The site on this DUF2513 domain-containing protein mixes exposed hydrophobic side chains with acidic and basic ones. A binder has to cover the greasy patches without stranding the neighbouring charges away from water or a partner. All structures and outcomes here are computed predictions, not measurements.

Target: MKNNRDDFNQCAALVFELLYQEFPRETDVLVDELVEPLDEEMADNYFATIRFLQREGLIRYQQLDFSAFNGVVLTAKGLKVLDTIPEVILDTIPEVLKQQETMAQQISHALADNNKTAISRVIREVIKLAV

Starting minibinder, 93 residues: SYQEALIKILQAFYNMLNRYVRTIVAIALEGKPEVSEESERLIKRFEELIERVKRVVEEAEKRGEVTEEDLKRAEEIAEEIRETANELKAENQ

Computed backbone of the complex, before any changes:
């Protein structure tokens, strides 16, 4: 469903950006601070996204307490994926030399631009790299 | 109105507790081939607690007003839910 996937992409991008900045420090992810107030579907999707990222081995957390995932940190697998520079960029000599971007940098740029299409593309690539 | 906003906040609190319970149960039982009798008792306890907070919300909706007693009772039920979650986690460590 389009809304579910948009929520997944947004949540994953926000979580990855936060955890990358904090790595290797554990931090809390409070779903109620990330979602629109009273948007129950978005909250459901954010909960499901964080659980999915953990089950795929990209993040881990110590516990869930109401709407807070406590002690969240990137796994080694998650860090490796976020430090990856995609092959397409490496094959374009002039552009590669000027714009060597990891997946983490692409996430940060897409979020700063509030660009849903860019966020979707980057997260799709992250998940592809994690398989 | 102010009371309509309070009712929506109370409903959101119920929705959060319901989501928390469902998620905690799923996490605690993940990968378990069998559900112990104690875990079944705790899950039934969750269902009872969720129903109790639902009734608090429904009564507030019928009155059109959230009272201090409603807020106190909702918070007490939430603490019982947290205690039950800790018991379920310990049972399925």

The binder's first helix makes most of the contacts. Its Met16, Leu17 and Tyr20 gather around target Phe66, and its Arg19 pairs with target Glu40 and Asp44. Binder Glu30, in a loop, and Arg82, on the third helix, add further salt bridges.

## Variant 1

Here's what Ala12 to Arg with Tyr20 to Leu does to this binder: it sharply lowers predicted affinity. In the starting design, Ala12 grazes target Leu38 and Glu40, while Tyr20 lies against target Leu64, Asp65 and Phe66. The variant cannot be placed reliably, so lost ring packing is only a possible cause.

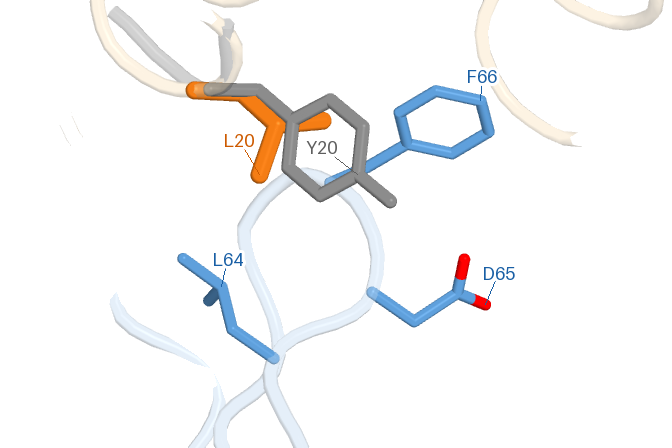
Tyr20 to Leu overlaid on the earlier pose, with the old side chain gray, the new one orange and target Leu64, Asp65 and Phe66 blue. These views use one predicted model apiece and draw its polar contacts as dashes; a bond that most other predictions lack is treated as absent in the text.

## Variant 2

Once Ile27 to Phe and Arg82 to Leu are in the sequence, predicted affinity is far lower. Ile27 originally rests on target Arg51, and Arg82 pairs with target Asp65 while touching Phe66. No dependable pose emerges. Leucine cannot keep the salt bridge, and phenylalanine may crowd its surroundings.

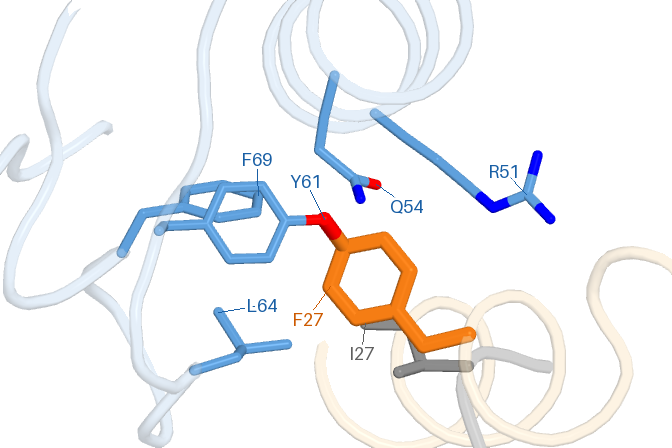
Ile27 to Phe, with target Arg51, Tyr61 and Leu64.

## Variant 3

With Tyr20 to Phe and Thr23 to Asp, the modelled interface binds worse. Phe20 keeps the tyrosine's partners, but Asp23 loses threonine's contacts with target Phe47 and Leu64, retaining only Arg51. Binder Ile27 gains target Tyr61, while binder Arg19 loses target Ala43 and its hydrogen bond to the Glu40 backbone. A carboxylate may suit the partly hydrophobic surroundings of position 23 poorly.

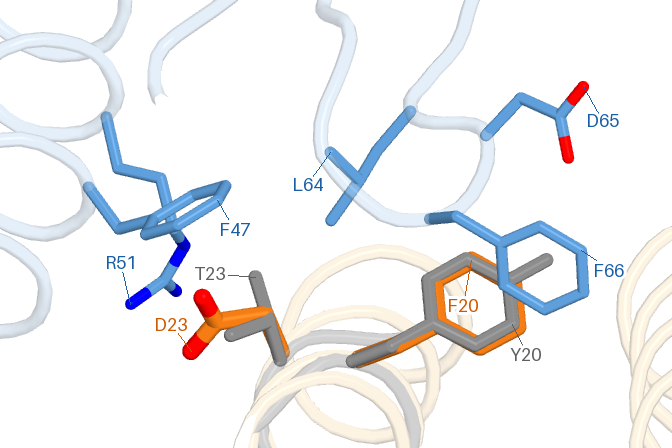
Tyr20 to Phe and Thr23 to Asp, with target Phe47, Arg51, Leu64 and Phe66.

## Variant 4

Leu17 to Val with Tyr20 to Met greatly reduces computed affinity. Both original residues touch target Phe66, and their replacements have no trustworthy placement. Shortening one side chain and removing the other's ring plausibly loosens that cluster.

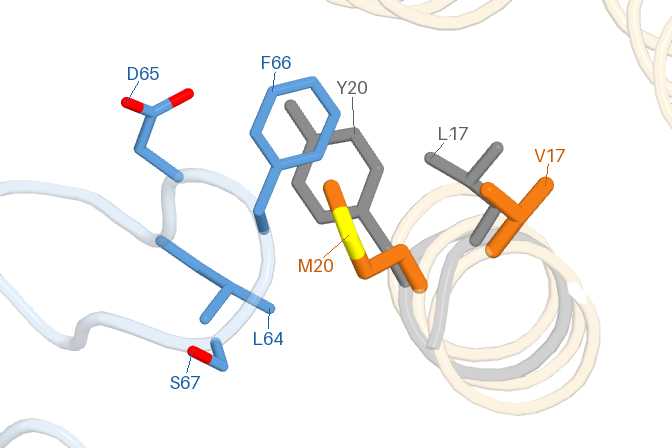
Leu17 to Val and Tyr20 to Met on the earlier pose, with target Leu64, Asp65 and Phe66.

## Variant 5

Once Tyr20 to Met and Ala78 to Met are in place, expected affinity is much lower. Ala78, on the third helix, only brushes target Phe66, and the new geometry is uncertain. The missing ring at position 20 is again a suspect, though added bulk at 78 could also matter.

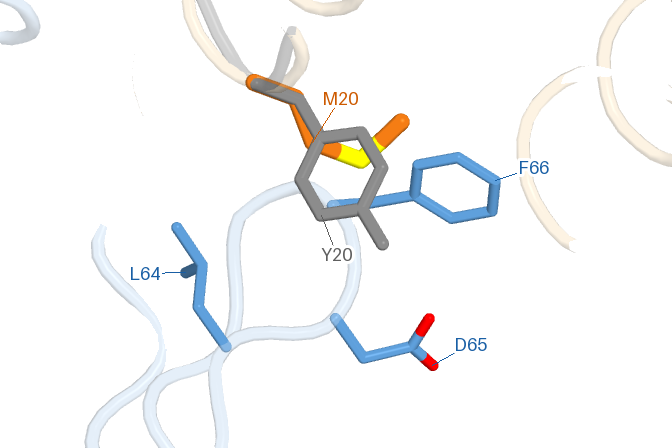
Tyr20 to Met on the earlier pose, with target Leu64, Asp65 and Phe66.

## Variant 6

For Arg19 to Lys with Ile24 to Val, the interface is predicted to bind far worse. Besides its salt bridges, Arg19 hydrogen-bonds to the target's Glu40 backbone and lies against Ala43 and Phe47; Ile24 touches target Leu64. No clear binding mode remains. Lysine keeps the charge but may not span both acids, and valine has less reach.

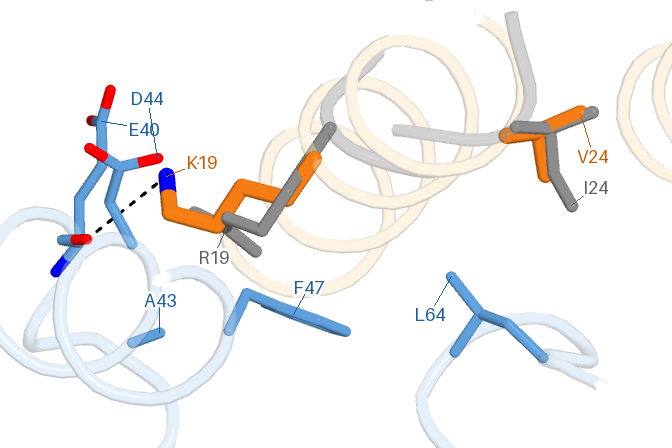
Arg19 to Lys and Ile24 to Val, with target Glu40, Asp44, Phe47 and Leu64.

## Variant 7

Met16 to Leu with Leu17 to Glu cuts predicted affinity steeply. Both positions originally pack against target Phe66. The new contacts are unresolved, but pressing a negative charge against that ring would probably be costly.

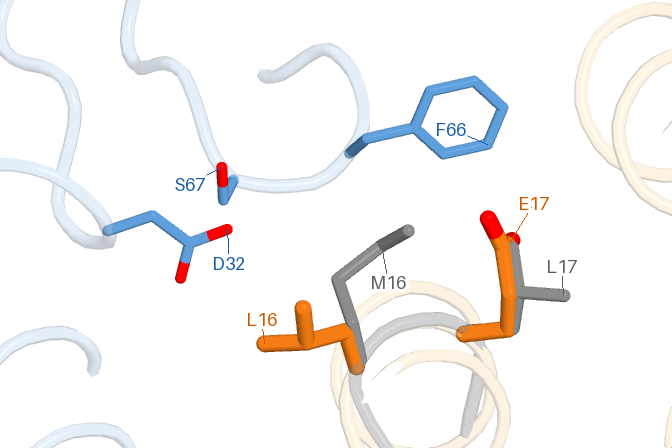
Met16 to Leu and Leu17 to Glu on the earlier pose, with target Asp32, Phe66 and Ser67.

## Variant 8

With Arg19 to Pro and Glu30 to Arg in the sequence, computed affinity is far lower. The old residues pair with the target's acids and with its Arg51 and Arg55, respectively. The model settles on no pose. Proline removes a charge and may distort the helix, while Arg30 would face like charges.

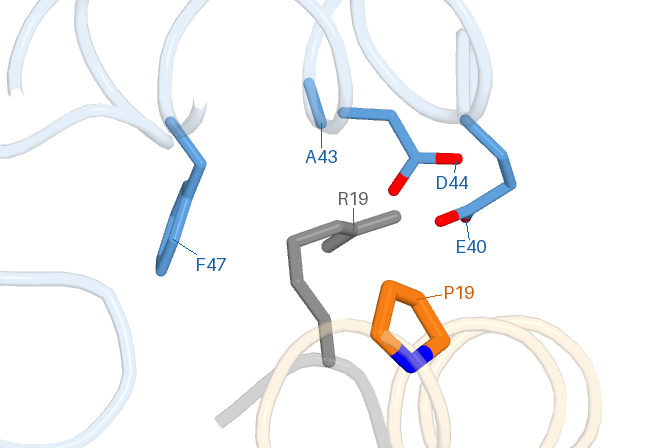
Arg19 to Pro on the earlier pose, with target Glu40, Asp44 and Phe47.

## Variant 9

For Ala12 to Val with Arg82 to Ala, the modelled interface binds worse. Val12 now packs against target Leu38, but Ala82 gives up the salt bridge to target Asp65 and scarcely reaches Phe66. Binder Arg19 also loses its hydrogen bond to the target backbone. New packing by binder Glu30 on target Arg55 and binder Ala78 on target Phe66 apparently cannot compensate.

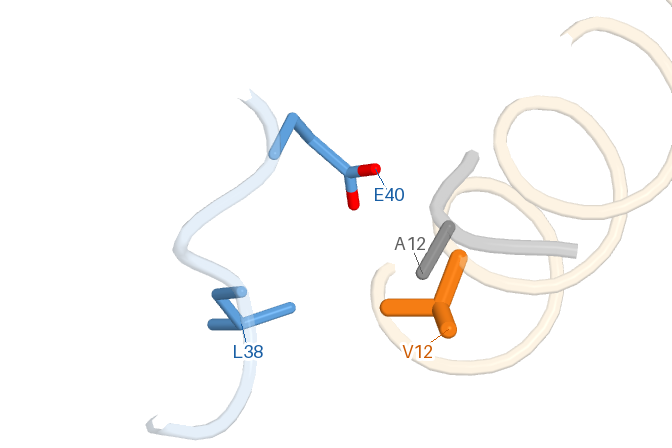
Ala12 to Val, with target Leu38 and Glu40.

## Variant 10

Here's what Met16 to Trp with Arg82 to Lys does: it greatly lowers expected affinity. Both original residues touch target Phe66, and the variant's placement is unreliable. Tryptophan may be too large here, and lysine may meet target Asp65 less well than arginine does.

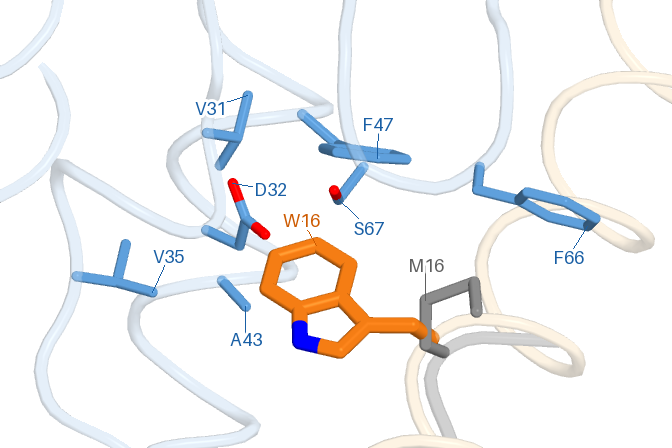
Met16 to Trp, with target Asp32, Phe47 and Phe66.

## Variant 11

Once Arg19 to Asn and Arg82 to Val are introduced, predicted affinity is much lower. There is no credible pose to inspect, but neutral replacements cannot preserve the salt bridges to target Glu40, Asp44 and Asp65, which likely contributes.

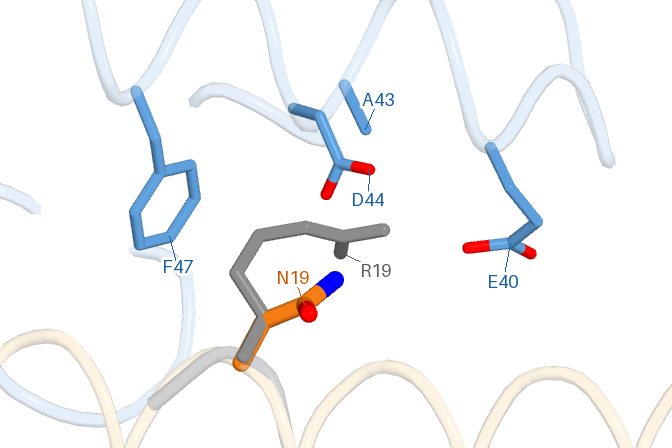
Arg19 to Asn on the earlier pose, with target Glu40, Asp44 and Phe47.

## Variant 12

With Tyr20 to Phe and Glu30 to Asp, the modelled interface binds about the same. Phe20 still covers target Leu64, Asp65 and Phe66, suggesting that the ring matters more than the hydroxyl. The shorter Asp30 pairs with target Arg55 but no longer Arg51, and binder Asn15 gains a hydrogen bond to target Glu40. The starting sequence remains the best design so far.

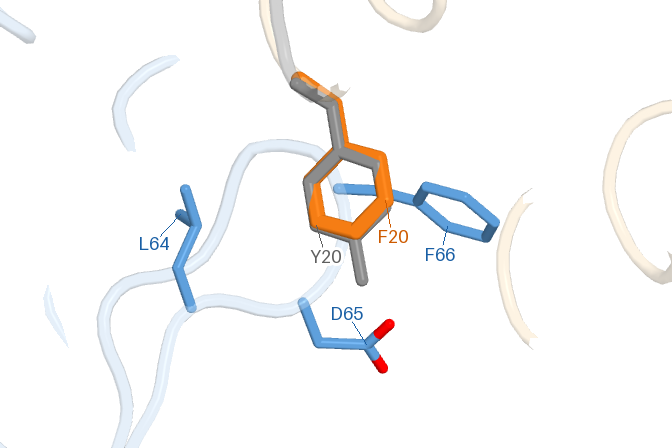
Tyr20 to Phe, with target Leu64, Asp65 and Phe66.

## Variant 13

Thr23 to Asn with Ala26 to Tyr raises predicted affinity. Asn23 lets go of target Leu64 but keeps Phe47 and hydrogen-bonds to Arg51. Tyr26 packs against that arginine, which alanine only skimmed. Binder Asn15 gains a hydrogen bond to target Glu40, and binder Ile27 and Glu30 add packing on target Tyr61 and Arg55, respectively. A neutral amide may suit this mixed patch, although neither mutation is tested alone. Both carry forward in the best design so far.

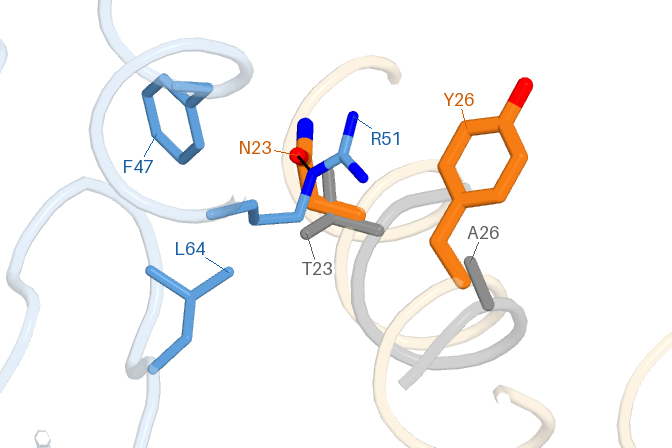
Thr23 to Asn and Ala26 to Tyr, with target Phe47, Arg51 and Leu64.

## Variant 14

Once Asn15 to Tyr and Met16 to Trp are added to that design, computed affinity is far lower. Beforehand, Asn15 hydrogen-bonds to target Glu40 and Met16 touches target Phe66. The new arrangement is uncertain, but both variants containing Trp16 fare badly, consistent with crowding.

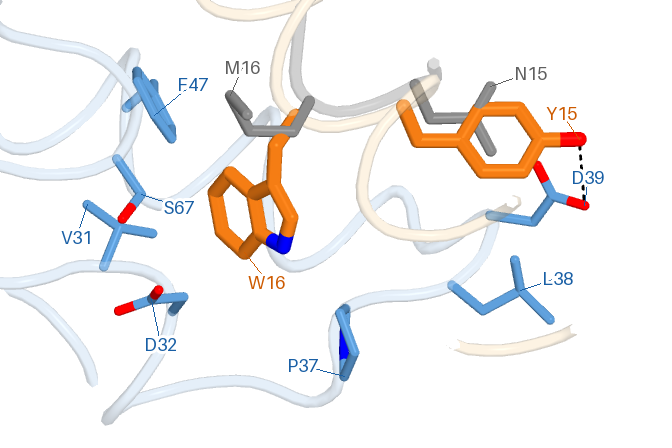
Asn15 to Tyr and Met16 to Trp, with target Asp32, Pro37, Leu38 and Phe47.

## Variant 15

For Asn15 to Lys with Tyr20 to Val, the interface is expected to bind far worse. Lysine could in principle replace asparagine as a partner for target Glu40, but no reliable pose shows this. Valine probably cannot cover target Leu64, Asp65 and Phe66 as the ring does.

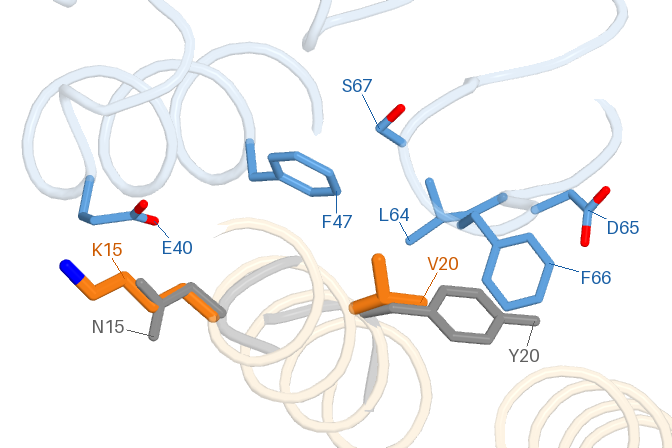
Asn15 to Lys and Tyr20 to Val on the earlier pose, with target Glu40, Leu64 and Phe66.

## Variant 16

Ile9 to Tyr with Tyr26 to Ala raises predicted affinity over the best design so far. Position 9, on the first helix, has no consistent target contact before or after. Restoring Ala26 gives up most of the packing on target Arg51, and binder Arg19 loses packing on target Asp44 while keeping the salt bridge. These contacts do not explain the gain. Both mutations are kept.

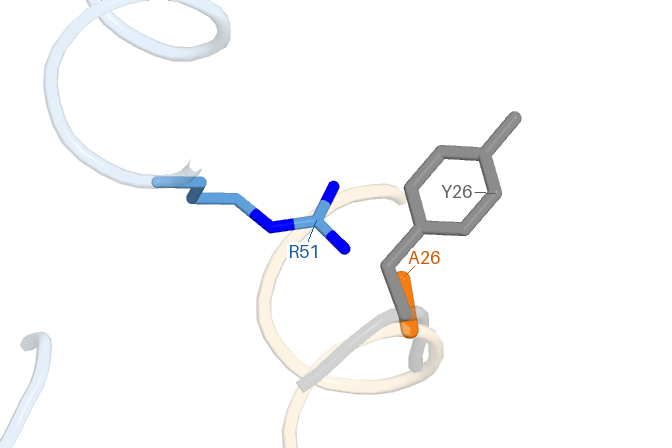
Tyr26 to Ala, with target Arg51.

## What this target wants

Variant 16 is the best design overall, predicted to bind far better than the start, from which it differs only by Ile9 to Tyr and Thr23 to Asn.

Final sequence: SYQEALIKYLQAFYNMLNRYVRNIVAIALEGKPEVSEESERLIKRFEELIERVKRVVEEAEKRGEVTEEDLKRAEEIAEEIRETANELKAENQ

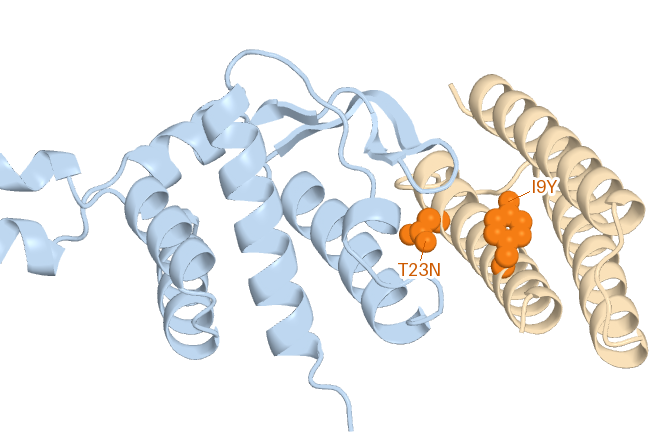
The final complex, with the target pale blue, the binder pale orange and the side chains that differ from the start as orange spheres.

The predictions favor an aromatic ring at binder position 20, with hydrophobic Met16 and Leu17 around target Phe66, and Ile24 and Ile27 against target Leu64. They favor arginine at 19, facing target Glu40 and Asp44, and at 82, facing target Asp65, plus an acid at 30 for target Arg55. Neutral amides fit at 15, beside target Glu40, and at 23, against target Phe47, although the hydrogen bond to target Arg51 is not evident in the final model. Position 26 can stay small, and any role for Tyr9 is unexplained.

The predictions disfavor nonaromatic residues at 20, tryptophan at 16, acids at 17 or 23, replacing either salt-bridging arginine at 19 or 82, and reversing the charge at 30. Because every variant pairs two mutations, these preferences for individual positions remain inferences.